# Fitting a Nanobody to a Site of Strands and Loops

A site that mixes nonpolar and polar surface poses a chemical problem: a binder must cover the hydrophobic side chains while replacing the hydrogen bonds that nearby polar groups lose along with their water. The target here, a transferrin-binding protein-like solute binding protein from Paracoccus sp. (possibly a single domain of it), offered such a site. Strands bearing isoleucine, alanine and methionine lay beside a helix and loop rich in asparagine, threonine and aspartate.

Target sequence: MACLFVAACGGGGGSSVTPVDPVAPSFNALMAESRAFYGTYAGDGKLSDNLTPQMPVAGNFNYQGTALLWTGDKINNTSLDTPDMDTVVAAGRLSATADIAGNSITGQITDFKSATGQPMVSGSVGVGGTISDNSYIGTPTGQLNIGINRYNVTGGSVIGHFVGDYARGTAGIVAGNLNEGAETFMMTYTGER

Starting nanobody: QVQLQESGGGSVQAGGSLRLSCVASGSISSIFRMDWYRQAPGKQRELVAGIIGEGVTIYGDFVKGRFTISRDNAKNTVYLQMDSLKPEDTAVYYCAAGTQLRGRDDMDYWGHGTQVTVSS

Predicted structure:
């Protein structure tokens, strides 16, 4: 038994998980938060059915949430509406700020936790872009370390949306190049204010 | 609505090259990715190559290294350069386009296909 500590839960319903880092959420906790976002903003439908119908005209909105990472051939089957939750390599934390009047949103994805059996992931991926109506487009930035490999994010696209009334949530997808296209990755991210 | 038109198919001997083109028209601003698929008789449709966002490329395992996908944004056209062709590359090749919100199996728009025939 490599671990003697089970995550605390009232009544023992969640005791099948490995112990979590008390400072940061576990992979399973991040996945659960991501699923909860889809439950709230897609329900039985799709996120695309719940894009913000009328954007606020001004405001600085702080979003907190999660992100999901796919690499290699696993990127072929995932999308923002239907992320392939079974093949996620790692999950992370999203923090983003939208300046609605300034038509910009800037965020970072950090604090990665890898799925069981996947290499460790660390780094920071910058996301966001220029807002037009309920959508935004930008270019990803940053670094990803996957196992022993150290990568720079050298290009790609970020496409995001505001979801729910009054831009309560945001969700986006990243298609990125690592080290000038030596590798590629996809991420989805979701957050709410 | 988006319309996709493939061209450039034809017959070639093994070892030869072909360049397929796919021109997109209509409401193309929502397109996140454009892919090439192929389907040989009696086989399932399979991904050949895709170009995602502003230039992230992907390839099916069987064609990486022989085929190159590229894009000319001014012409709203995606190309598939197919080199070192083999008889097993014989298939109908389809262009497909999707939004950022849909996975590859639910591509929003499909072309009619162009035949590629590689003789030994």

All structures and binding effects described here were computed, and only experiments could confirm them. Residues are numbered sequentially along each chain, without an antibody numbering scheme. Every mutation was made in the nanobody, and each mutant was compared with the baseline, the best design up to that point.

## 1. Positions 33 and 57

Changing R to K at position 33 and T to R at position 57 left predicted binding about the same. Old and new side chains alike only grazed the target, near its N76 and T184 respectively. Hydrogen bonds appeared from binder D35 to target N76 and from binder L101 to target S79, but brought no net advantage, so the starting design remained the baseline.

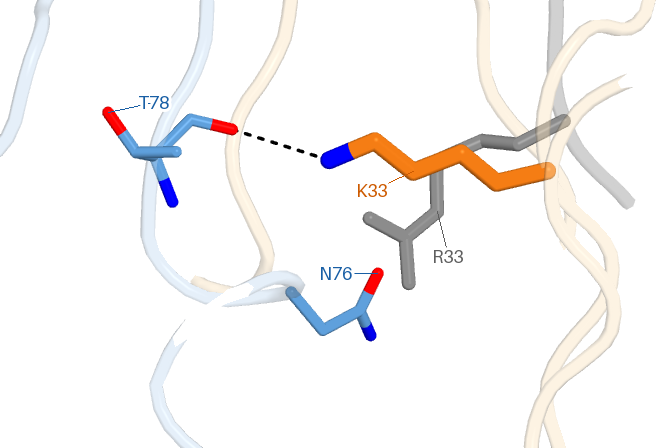
R to K at position 33, with the old side chain gray, the new one orange, and target N76 and T78 blue. Dashes in these pictures mark polar contacts in a single prediction; the description keeps to bonds found in a majority of the models.

## 2. Positions 53 and 101

With G to S at position 53 and L to V at position 101, the mutant was far less likely to bind, by the model. G53 in CDR2 had brushed target S157, while L101 in CDR3 had rested against target S48, L80 and D81. The mutant could not be placed reliably, so crowding by serine and lost reach with valine both remained possible causes.

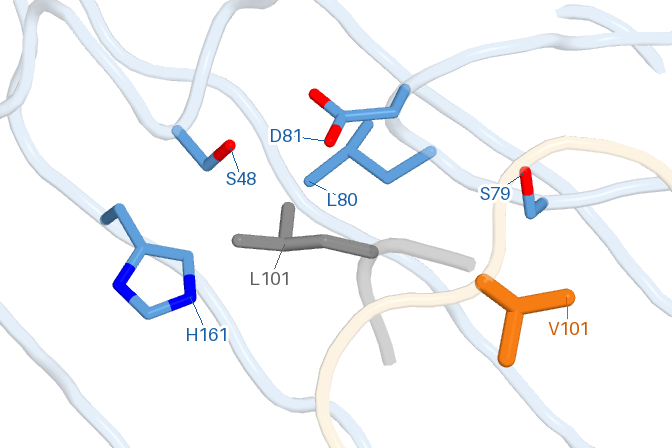
L to V at position 101, overlaid on the baseline pose with target S48, S79, L80, D81 and H161.

## 3. Positions 53, 56 and 101

G to L at position 53, V to L at position 56 and L to R at position 101 together came out far behind in the prediction. Binder V56 had fitted against target A175, G176 and T184. All the replacements added bulk, but no dependable complex emerged to show which mattered.

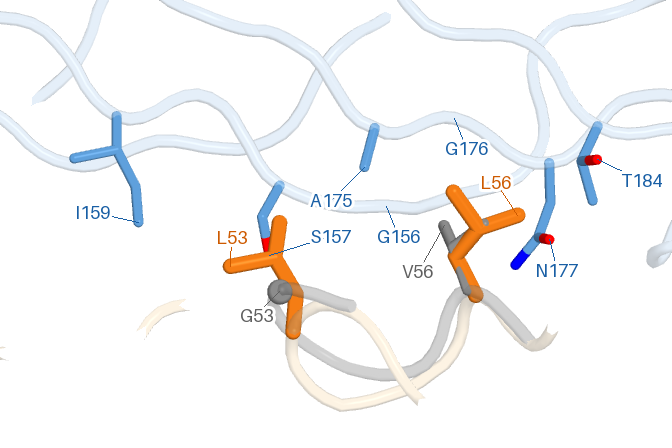
V to L at position 56 and G to L at position 53, overlaid on the baseline pose near target S157, A175, G176 and T184.

## 4. Position 32

F to I at position 32 gave a far poorer predicted binder. In CDR1, F32 had covered the target's hydrophobic strand residues I159 and I173, whereas the mutant found no convincing position. Isoleucine is also nonpolar, so the ring's reach and flat shape probably counted.

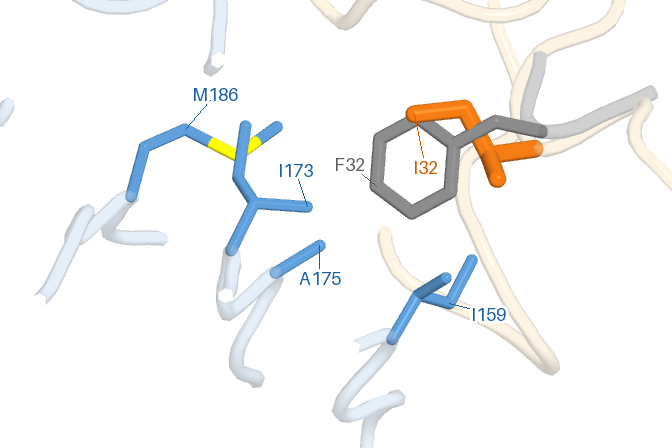
F to I at position 32, with target I159, I173, A175 and M186.

## 5. Positions 53, 101 and 103

Combining G to R at position 53, L to Y at position 101 and G to A at position 103 was expected to hurt greatly. Binder G103 had skimmed target T78, S79 and T82. Glycine permits tight turns and close approaches, and replacing either one may have distorted a loop, but the complex was too uncertain to tell.

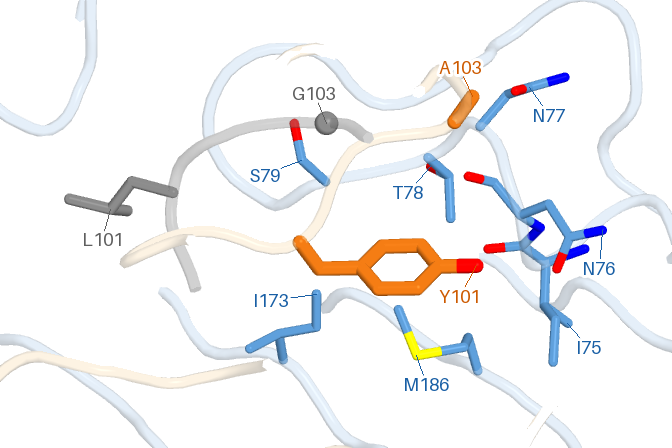
L to Y at position 101 and G to A at position 103, overlaid on the baseline pose with target N76, N77, T78 and S79.

## 6. Positions 53 and 101

G to S at position 53 with L to I at position 101 came out behind in the prediction. No reliable contacts could be assigned. The setback was smaller than in mutant 2, which shared the serine, suggesting that isoleucine replaced leucine beside target L80 better than the shorter valine did.

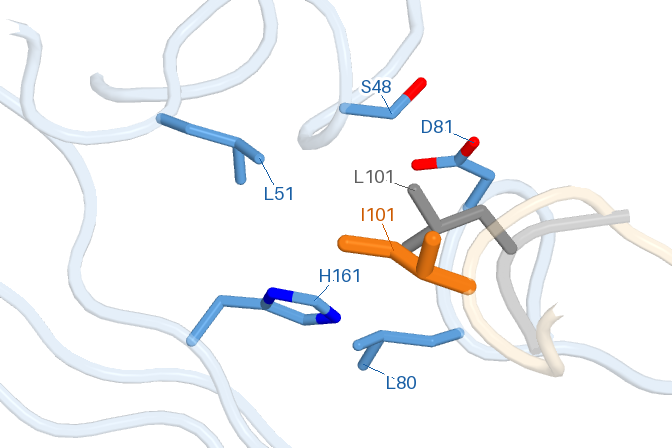
L to I at position 101, with target S48, L51, L80, D81 and H161.

## 7. Positions 58 and 102

I to N at position 58 and R to S at position 102 produced a better predicted binder, which became the baseline. Binder N58 kept isoleucine's contact with target I75 and added hydrogen bonds to target N76 and the G72 backbone, as suits an amide at a polar edge. Binder S102 made little contact but removed a positive charge near target K46. Binder R33 also gained a hydrogen bond to the target's T78 backbone. Either mutation could have supplied the benefit.

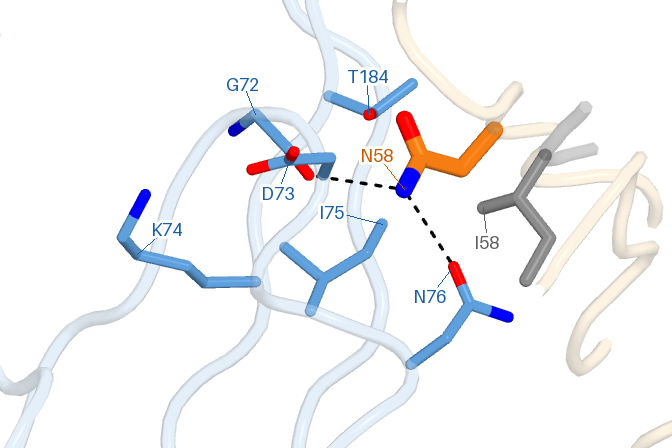
I to N at position 58, with target G72, I75 and N76.

## 8. Positions 55 and 58

G to M at position 55 and N to S at position 58 made binding less likely, by the model. Binder M55 reached target G155, but binder E54 lost its backbone hydrogen bond with target S157. Binder S58 still bonded to target N76, yet seemed too short to hold G72 and I75 as well.

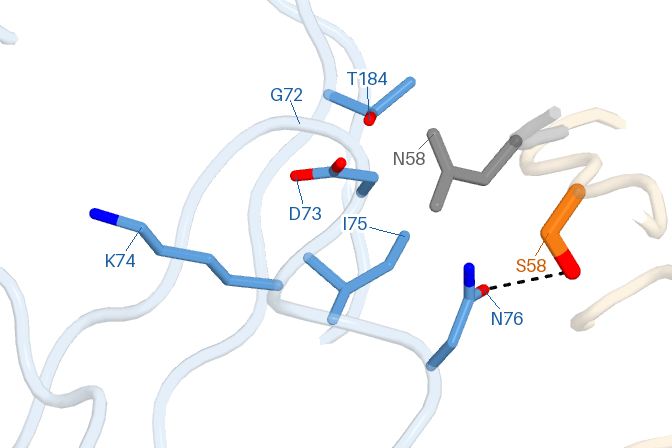
N to S at position 58, with target G72, I75 and N76.

## 9. Positions 32 and 104

The mutant carrying F to E at position 32 and R to L at position 104 fell far behind in the prediction, with no trustworthy placement. Binder R104 had lain against target N77 and shared a backbone hydrogen bond with N76. Bringing glutamate's charge to target I159 and I173 was a plausible cause, though not an isolated one.

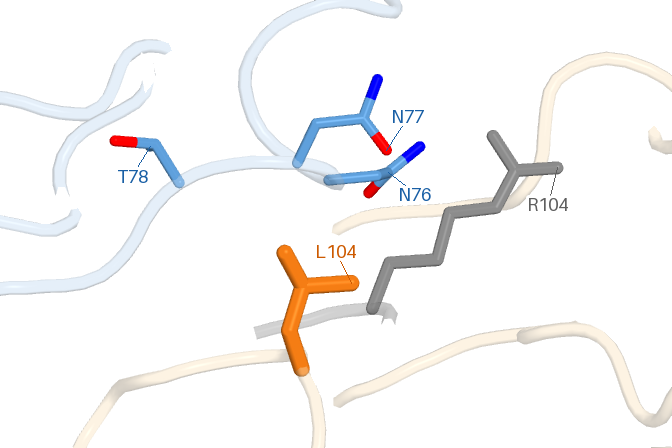
R to L at position 104, with target N76, N77 and T78.

## 10. Position 100

Q to V at position 100 was expected to hurt. Valine preserved the backbone hydrogen bond with target L80 and the packing against I159 and I173. It could not make glutamine's hydrogen bond to target H161, which probably explained the loss.

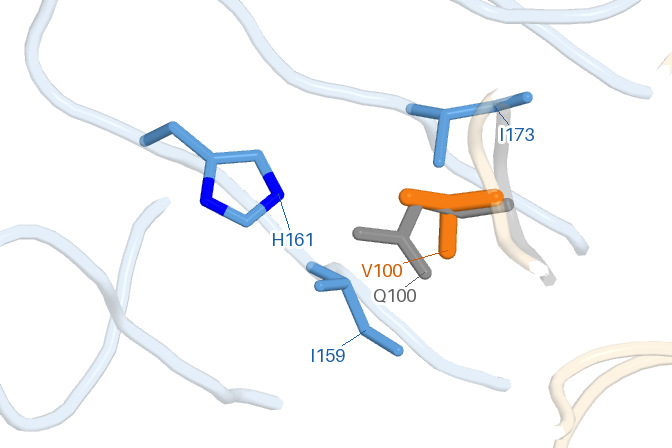
Q to V at position 100, with target I159, H161 and I173.

## 11. Positions 53, 54 and 59

G to L at position 53, E to Q at position 54 and Y to I at position 59 yielded a much poorer predicted binder. Binder E54 had made a backbone hydrogen bond with target S157, and binder Y59 had only brushed target D73. Leucine may have pushed CDR2 off the strand, but the model gave no clear arrangement to check.

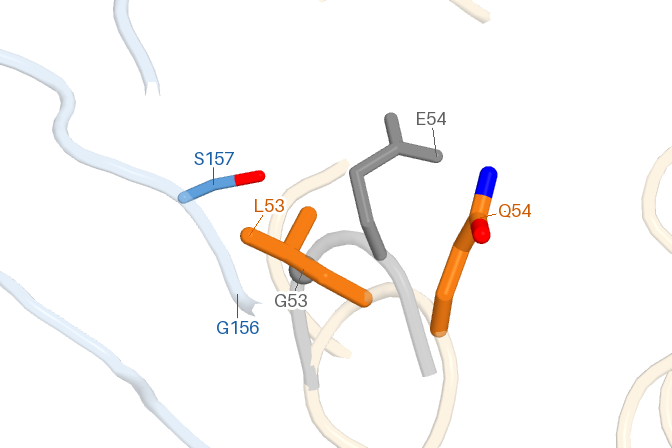
E to Q at position 54 and G to L at position 53, with target G156 and S157.

## 12. Positions 32, 53 and 55

After F to W at position 32, G to L at position 53 and G to S at position 55, the model judged binding far less likely. Each mutation enlarged a residue facing the target's strands, near I159, S157 and N177 respectively. Overcrowding was a reasonable guess, although the new contacts were unresolved.

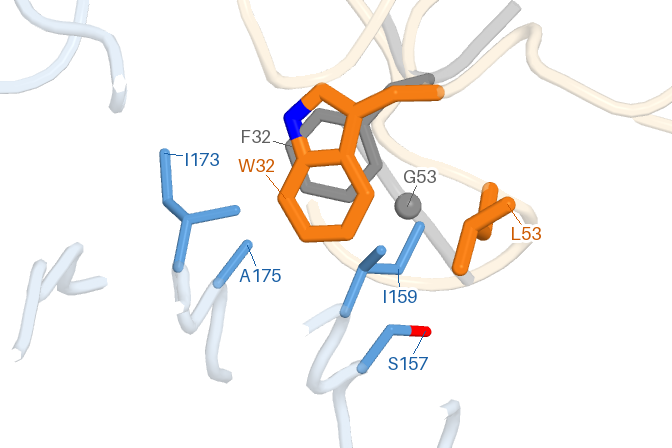
F to W at position 32 and G to L at position 53, with target S157, I159, I173 and A175.

## 13. Positions 30, 100 and 101

S to G at position 30, Q to V at position 100 and L to F at position 101 came out ahead in the prediction, and all were carried forward. Position 30 made no lasting contact before or after, and binder V100 again lacked the bond to target H161. Binder F101 kept leucine's contacts and also reached target L51 and H161. Since valine alone had been unfavorable, the ring's wider packing may have compensated, though a contribution from glycine could not be excluded.

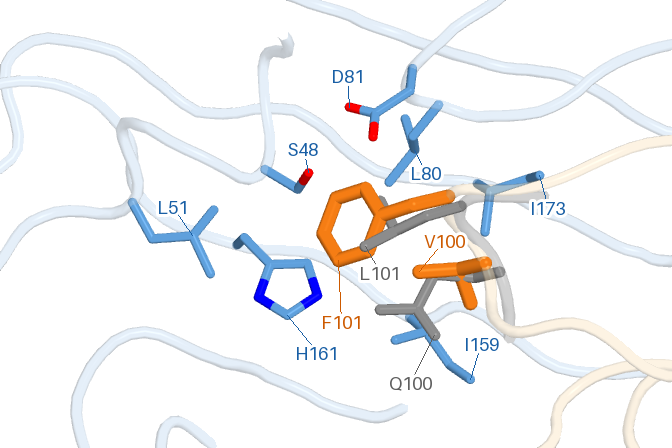
L to F at position 101 and Q to V at position 100, with target L51, L80, I159, H161 and I173.

## 14. Positions 56 and 101

V to L at position 56 with F to Y at position 101 was expected to hurt badly. Binder L56 additionally touched target N177, while binder I52 lost contact with target A175. Binder Y101 gained a hydrogen bond to target H161 but no longer reached L51. Extra bulk at either position may have disturbed the nonpolar fit, although these modest shifts hardly explained so large a drop.

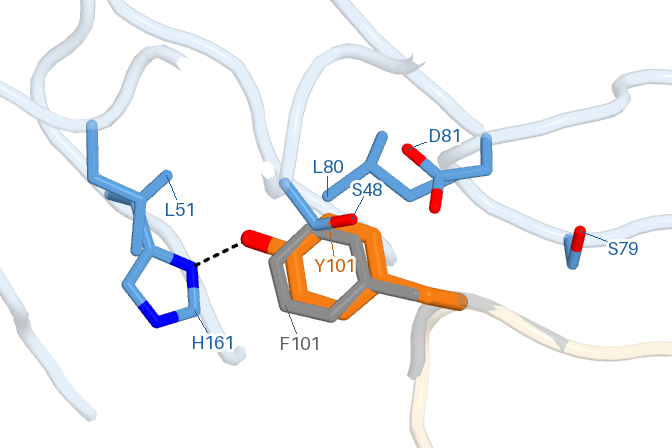
F to Y at position 101, with target S48, L51, L80 and H161.

## 15. Position 52

I to L at position 52 made binding more likely, by the model, and was kept. Isoleucine had touched target I75, A175 and M186, whereas leucine retained only M186. Meanwhile, binder N58 regained its hydrogen bond to the target's G72 backbone, which had lapsed in the baseline. The packing contacts did not explain the gain, but moving the side-chain branch outward may have let CDR2 settle better.

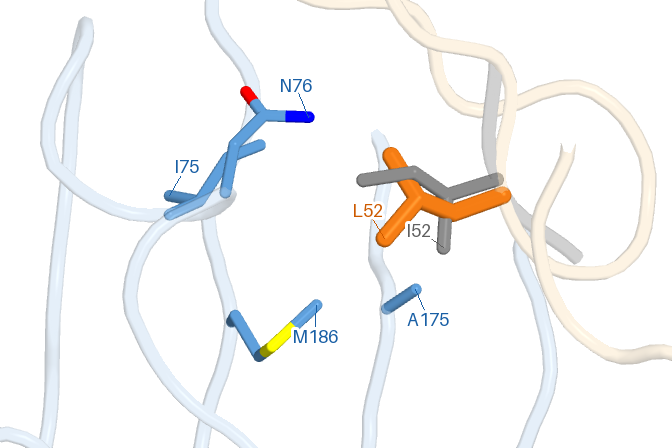
I to L at position 52, with target I75, N76, A175 and M186.

## 16. Positions 101 and 103

F to R at position 101 and G to R at position 103 gave a far poorer predicted binder. Binder R101 formed a salt bridge with target D81 but gave up L51, L80 and H161. Binder R103 hydrogen-bonded to target N77, T82 and P83, while binder N58 lost its bond to target G72. The new polar contacts, which must compete with water, apparently did not repay those losses.

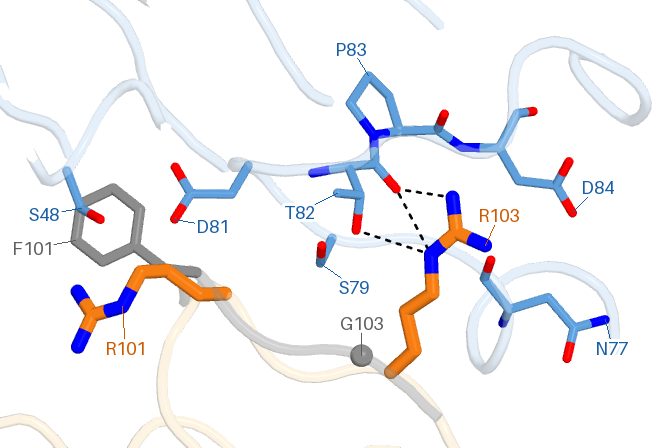
F to R at position 101 and G to R at position 103, with target N77, D81, T82 and P83.

## What the target asked of a binder

Mutant 15 was the best design and a far better predicted binder than the start, although its interface was modelled with only moderate confidence. It differed from the starting nanobody in carrying G30, L52, N58, V100, F101 and S102.

Final sequence: QVQLQESGGGSVQAGGSLRLSCVASGSISGIFRMDWYRQAPGKQRELVAGILGEGVTNYGDFVKGRFTISRDNAKNTVYLQMDSLKPEDTAVYYCAAGTVFSGRDDMDYWGHGTQVTVSS

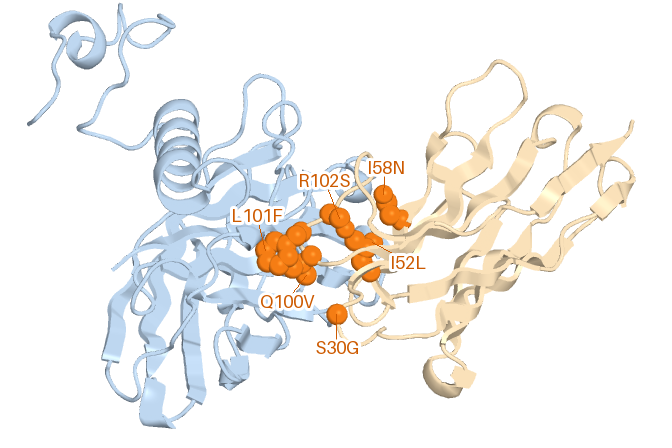
The final complex, with the target pale blue, the binder pale orange and the side chains that differ from the start as orange spheres.

The predictions favored closely fitted nonpolar side chains over the strands: binder F32 and V100 against target I159 and I173, binder L52 against target M186, and binder V56 against target A175 and T184. Beside them, binder F101 spanned target L51, L80 and H161. Valine at position 100 came out ahead only alongside F101 and G30; without them, glutamine was preferred. At the polar edge, the favored combination was asparagine at position 58 and a small neutral residue at 102, supported by hydrogen bonds from binder R33 and from the backbones of CDR2 and CDR3.

The predictions argued against replacing binder F32 and against trading the ring at position 101 for a more polar or charged group, though the latter was never tested alone. Every mutant that enlarged binder G53 also fell behind in the prediction, always in company with other mutations, so glycine remained the safest choice beside target S157.